# Reviewing a minibinder against a TfoX N-terminal domain

This site on a bacterial TfoX N-terminal domain-containing protein mixes methionines and aromatic rings with arginines, acidic side chains and exposed backbone. The chemical problem is how to cover nonpolar surface that lies so close to groups normally solvated by water.

Target sequence: MAVSDAFRDYVVEQLAGLGAVTVRRMFGGAGLYHDGLFFGVLDDDEVFFRVDDATRPRYEARGARPFAPMANEAPMRGYYLVPAEVLEDRDALTAWAREAVEAARAARTVRRPGARRKRRR

Starting binder, 65 residues in three helices: KKKKKKKEEQKKREWPIVKELVEESGGDEEKYEEAKKELERRGFSEDAKPMLPMIFNQYLFEHNQ

Here is the predicted structure of the unmutated complex.
Amino acid sequence: MAVSDAFRDYVVEQLAGLGAVTVRRMFGGAGLYHDGLFFGVLDDDEVFFRVDDATRPRYEARGARPFAPMANEAPMRGYYLVPAEVLEDRDALTAWAREAVEAARAARTVRRPGARRKRRR
Amino acid sequence: KKKKKKKEEQKKREWPIVKELVEESGGDEEKYEEAKKELERRGFSEDAKPMLPMIFNQYLFEHNQ
Repeated sequence: MAVSDAFRDYVVEQLAGLGAVTVRRMFGGAGLYHDGLFFGVLDDDEVFFRVDDATRPRYEARGARPFAPMANEAPMRGYYLVPAEVLEDRDALTAWAREAVEAARAARTVRRPGARRKRRR
Repeated sequence: KKKKKKKEEQKKREWPIVKELVEESGGDEEKYEEAKKELERRGFSEDAKPMLPMIFNQYLFEHNQ
């Protein structure tokens, strides 16, 4: 597993202001959940949060990179590295995590789905 | 150095299947729930289960514009 127990525990403690966080192992990393929503990733003792168009510029302005779990595929640009200075500041981390959870929730809640894949059985 | 080569090989095998299920869902929540059940029925590892919401959220990011 690429994420140490100590780092996982540290991140969960830093996220105490968010409320309950569930961590699930995922191939050398872990997924972070709050309120049943997957909102972040732990990998190589780094943290990546879900972004949307409103929040992504803040990550990019700090030079954060998108998460790239597969070497031969494009990065997953819906997730960006949380800068170390944010991770170390519980209040900032909580604010960024709330935004990540909300981005995940909003993406799923924007549903009055014009999608054509509804079945008609 | 020590790697996650063994887990990496399993990830490489299971990743495209999860990605295809997400793509087939078209972002539809009902189809996403069916994909969750399909992964369980096919006996995917516990490590593969968080890949589904991760990839689905990425799909929504790409297609909700």

All structures and effects described here come from computation, not from experiment. Each design is built on and compared with the reference, the best binder up to that point.

## D47I/F61Y

On helix 3, binder D47 forms a salt bridge with target R25 and hydrogen-bonds to the F27 backbone, while binder F61 rests against target R77 and G78. The pair of changes is predicted to weaken binding. Y61 gains a hydrogen bond to target R56, but I47 keeps only nonpolar contact with F27. Losing the aspartate's polar bonds probably outweighs the addition.

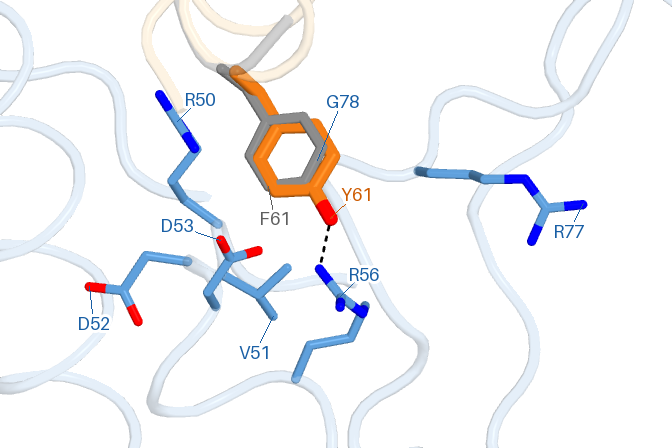
F61Y near target D52, R56, R77 and G78, with the old side chain gray, the new one orange and target residues blue. These views use one predicted model apiece and draw its polar contacts as dashes; some don't hold up in repeat predictions, and the text doesn't count them.

## M54A/Q58E

Binder M54 sits among target M26, F38, F67, M76 and Y79, and binder Q58 bonds to the target backbone at R77 and G78. The result is a large predicted loss. No reliable bound arrangement emerges, so new contacts cannot be assigned. Alanine plausibly leaves the hydrophobic pocket empty, though the added charge could also contribute.

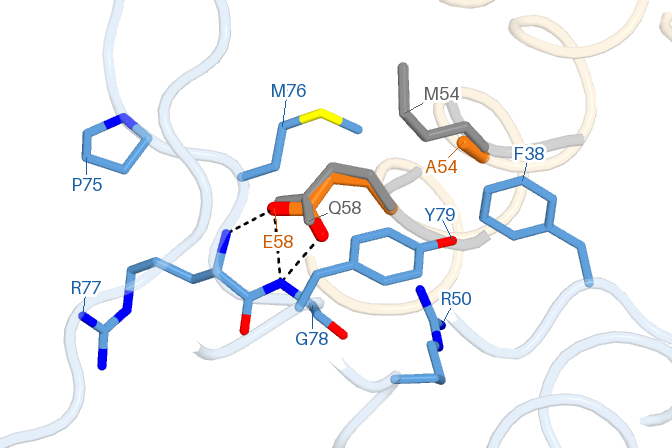
M54A/Q58E with target F38, M76, R77, G78 and Y79.

## P53S/F61L

Binder P53 lies against target Y33 and F38, two turns from F61 and its contacts with target R77 and G78. These changes are predicted to be neutral, and the reference stays. S53 hydrogen-bonds to Y33 and L61 meets target D52, but two bonds to the target backbone disappear elsewhere. Gains and losses may cancel.

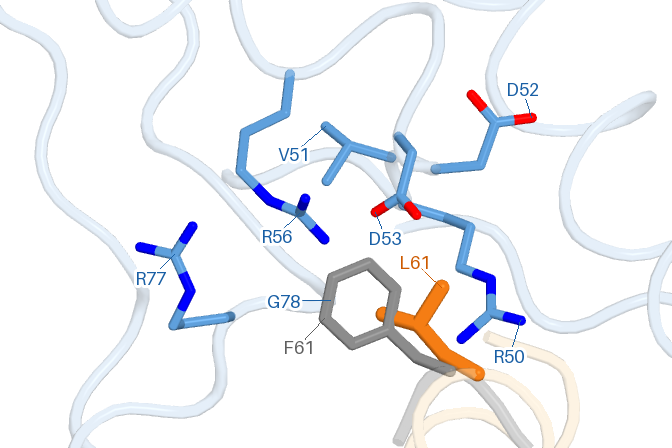
F61L beside target D52, R77 and G78.

## K4M/P50T

Binder K4, on helix 1, has no steady partner, whereas binder P50 touches target R24 and M26. This design is expected to be a stronger binder and becomes the reference. T50 retains those contacts and adds a hydrogen bond to the target's R25 backbone. M4 only grazes target M1 and A2, making threonine the likelier contributor, although neither change is tested alone.

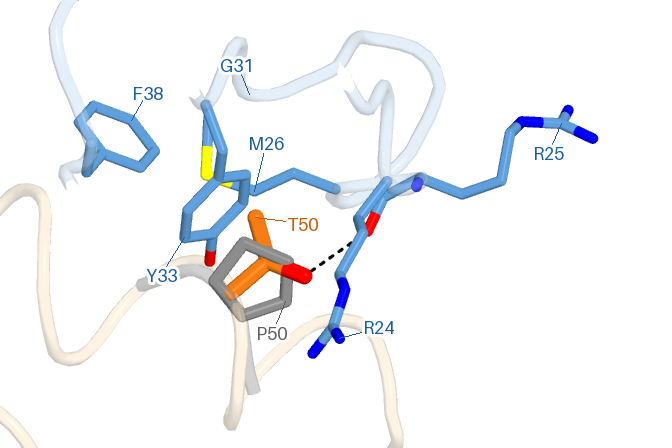
P50T with target R24, R25 and M26.

## Y32E/F61I

Binder Y32, on helix 2, leans on target R108, and binder F61 now covers target R50, R77 and G78. Replacing both rings is expected to reduce affinity sharply. E32 hardly reaches R108, I61 keeps only R77, and binder F56 also leaves R108. Broad aromatic faces may suit these arginines better than the smaller replacements do.

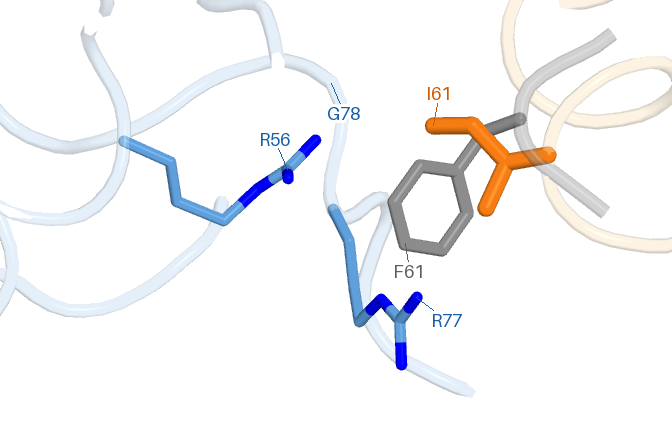
F61I near target R56, R77 and G78, with the old binder laid onto the new pose.

## K12E/W15Y

On helix 1, binder K12 skims target M70, and binder W15 contacts target P69, M70 and M76. The combination is predicted to be beneficial and is carried forward. Y15 stays against M70 and hydrogen-bonds to target E73, while E12 remains peripheral. The new bond may explain the gain, as might a less positive helix.

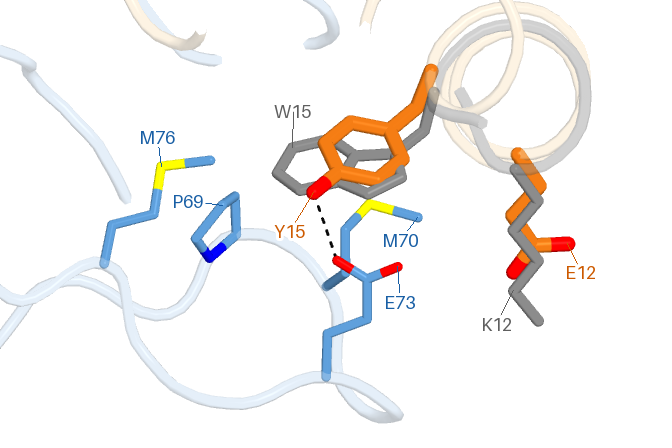
K12E/W15Y beside target P69, M70, E73 and M76.

## S45A/N57F

Binder S45, in a loop, brushes target F27. Binder N57 hydrogen-bonds to the target's F38 backbone and lies against R50. A much weaker binder is expected. The variant cannot be placed on the target with confidence. A rigid ring may fit poorly in the asparagine's polar niche, though an effect on the loop remains possible.

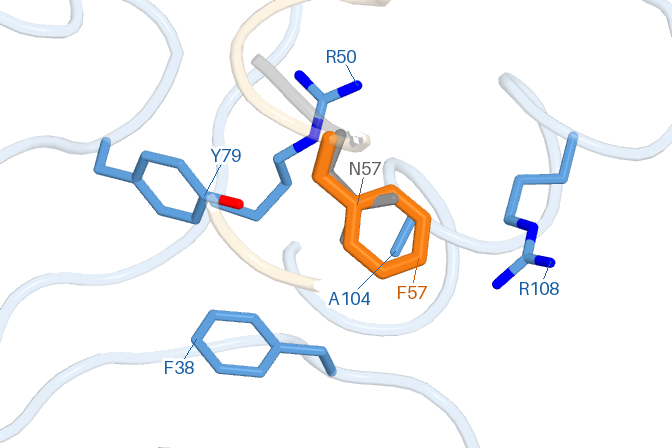
N57F among target F38, R50, Y79 and A104, with the variant laid onto the earlier design's pose.

## T50V/M51F

Binder T50 bonds to the target's R25 backbone, and its neighbor M51 touches target M26 and F27. Together the changes are predicted to be deleterious. V50 reaches target Y33 and F38, and F51 adds target M1, but the backbone bond is gone. Valine resembles threonine in shape, which suggests that the hydroxyl matters; the bulk of F51 could also hurt.

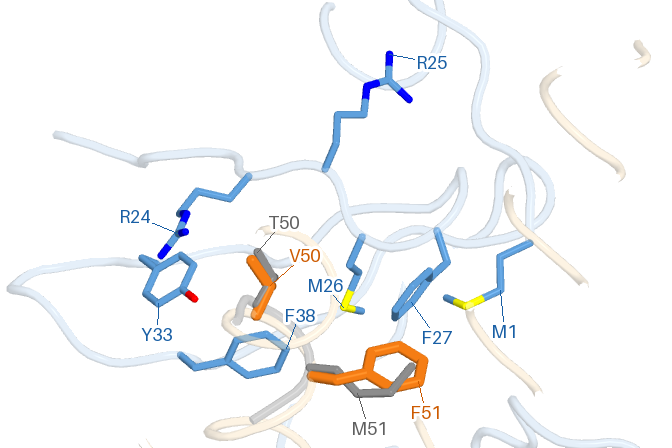
T50V/M51F with target R25, M26, F27, Y33 and F38.

## E29Q/T50I

Binder E29 makes a salt bridge with target R108, while binder T50 holds the target backbone at R25. This design brings a large predicted loss. Q29 scarcely meets R108, and I50 touches target R24 and M26 without a hydrogen bond. Removing polar anchors from two separate patches probably compounds the cost.

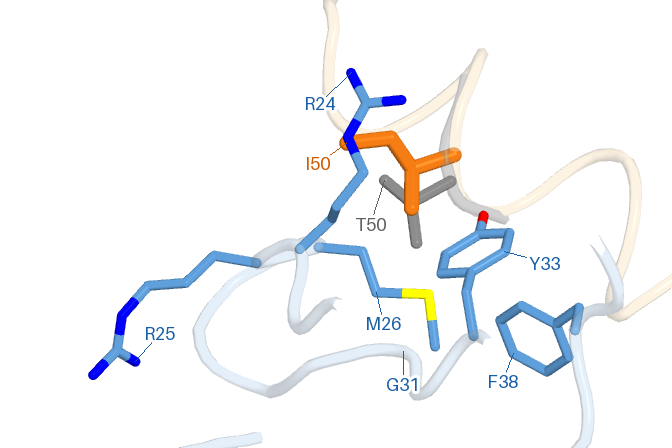
T50I against target R24, R25 and M26.

## P53D/N57Q

Binder P53 contacts target Y33 and F38, and binder N57 links the target's F38 backbone and R50. The changes are predicted to strengthen binding, and both enter the reference. Binder D53 hydrogen-bonds to Y33. Q57 gives up F38 but adds side-chain bonds to R50 and the target's A104 backbone. The longer amide may reach better partners, although the two changes are not separated.

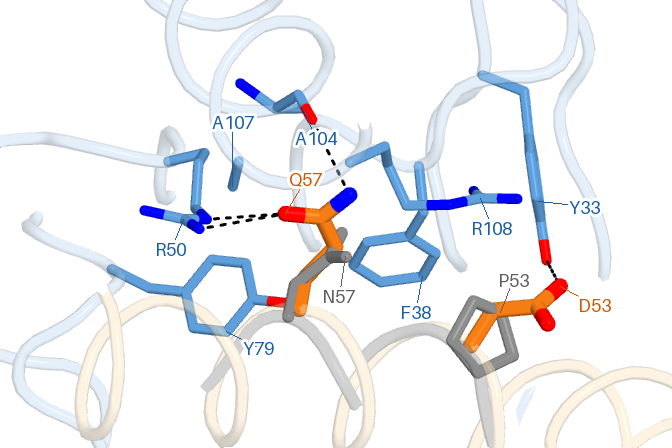
P53D/N57Q with target Y33, F38, R50 and A104.

## K11M/D47L

Binder K11 touches target M1, F27 and M70 and bonds to the P69 backbone; binder D47 engages target R25 through F27. The substitutions are expected to reduce affinity. Both new side chains preserve much of the packing, but the R25 salt bridge and the bonds to P69 and F27 vanish. Nonpolar contact apparently cannot replace them.

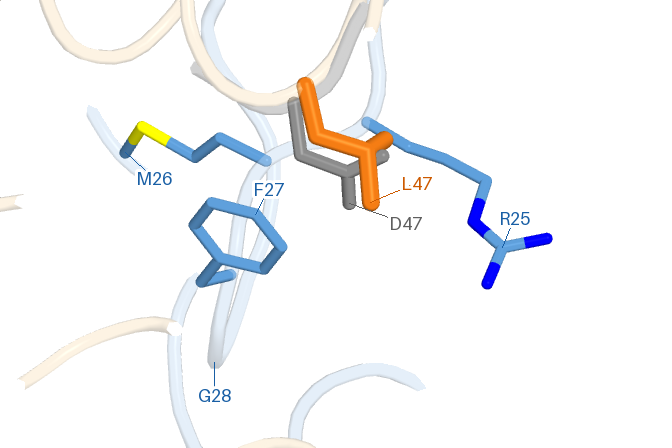
D47L beside target R25, M26 and F27.

## Q10K/Q58E

Binder Q10 rests on target F27, while binder Q58 touches target M76 and bonds to the G78 backbone. Predicted binding is essentially unchanged, and neither change is kept. K10 still meets F27, and E58 bonds to the backbone of both R77 and G78. This tolerance points to M54A as the main liability in M54A/Q58E, although the background differs.

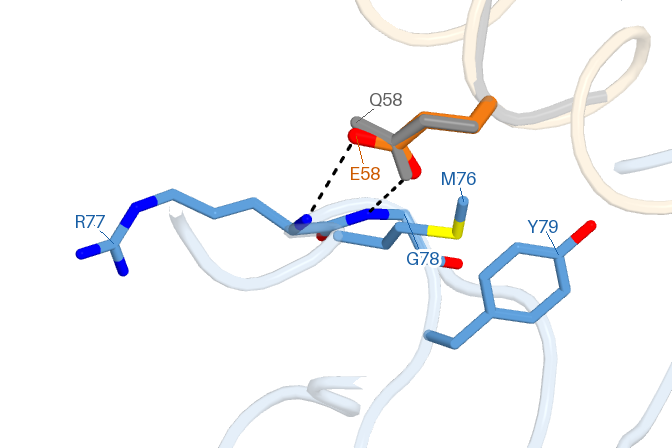
Q58E alongside target M76, R77 and G78.

## D28E/A48M

Binder D28, in a loop, has no consistent target contact, and binder A48 only grazes target F27. The outcome is a predicted loss. E28 brushes target P113, and M48 remains marginal at F27. The contacts do not explain this result.

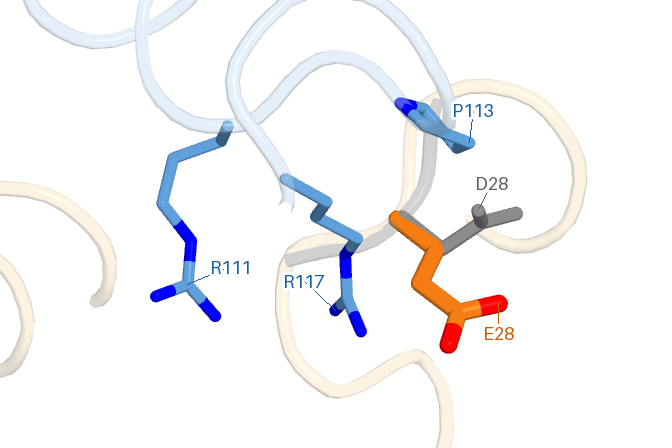
D28E near target R111, P113 and R117.

## D47A/F61R

Binder D47 ties down target R25 and the F27 backbone; farther along the helix, F61 covers target R77 and G78. This pair is predicted to be strongly deleterious. A47 loses both polar bonds. R61 forms a salt bridge with the target's D53 but approaches the positive target R56, so repulsion may add to the cost.

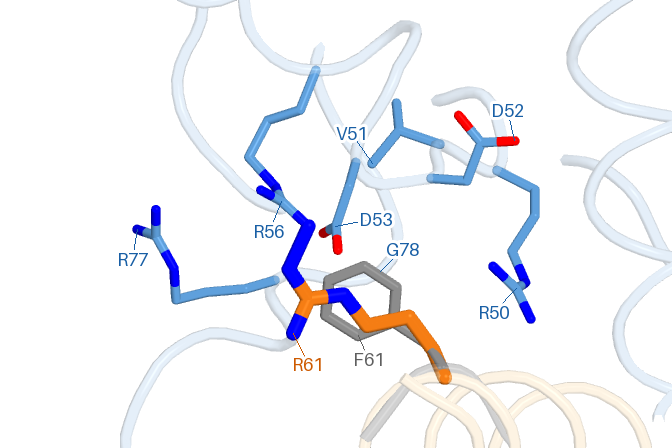
F61R with target R50, D53, R56 and G78.

## Y32L/F61R

The rings of binder Y32 and F61 lie against target R108 and R77, respectively. With these replacements, a weaker binder is expected. L32 has no steady target contact, and binder F56 loses R108. R61 again pairs with target D53 close to R56, which seemingly fails to repay the lost aromatic packing.

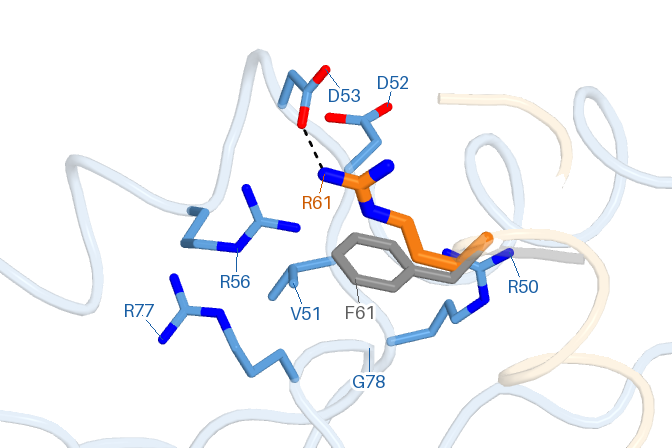
F61R near target D53, R56 and R77.

## D47W/D53I

Binder D47 bonds to target R25 and F27, and binder D53 to target Y33. The changes are predicted to weaken binding greatly. W47 lies against target M26, F27 and M70, while I53 touches only F38. Both aspartates' bonds disappear, as do those of binder K11 and E29, suggesting that the whole binder shifts.

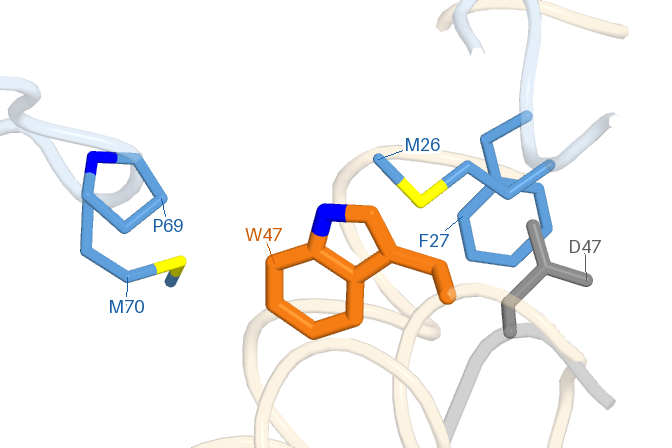
D47W with target M26, F27, P69 and M70, with the old binder laid onto the new pose.

## K4M/K12E/W15Y/P50T/P53D/N57Q

The best design combines the three retained pairs and is expected to be a much stronger binder than the start, with a confidently modelled interface.

Final sequence: KKKMKKKEEQKEREYPIVKELVEESGGDEEKYEEAKKELERRGFSEDAKTMLDMIFQQYLFEHNQ

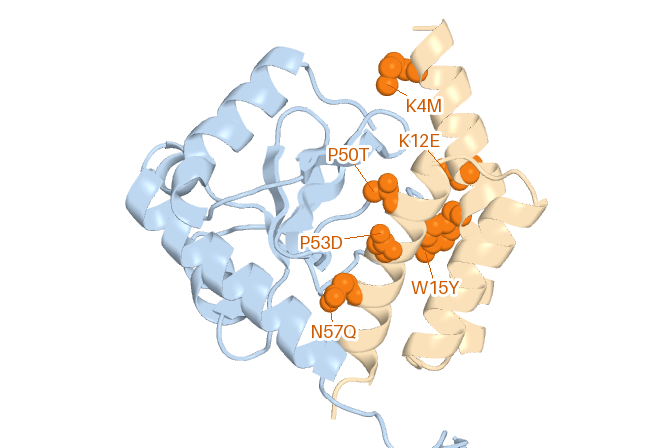
The final complex, with the target pale blue, the binder pale orange and side chains that differ from the start as orange spheres.

## What this target wants

The predictions favor a helix 3 with a hydrophobic center and well-placed polar groups around it. Binder M54 fills the pocket lined by target M26, F38, F67, M76 and Y79. Around it, they favor aspartate at 47 for target R25 and the F27 backbone, threonine at 50 for the R25 backbone, and aspartate at 53 together with glutamine at 57 for target Y33, R50 and A104.

On the flanks, the favored binder holds target R108 with E29, Y32 and F56, and covers target R77 and G78 with F61. Binder K11 and Y15 meet the target loop from P69 to E73. Binder positions 10 and 58 appear to tolerate a charged replacement.

Because every change comes paired, preferences at single positions remain inferences. The predictions argue most consistently against making binder position 47 or 50 purely hydrophobic, even when packing increases. They also disfavor designs that truncate M54, put a ring at 57, remove the ring at 32 or place arginine at 61.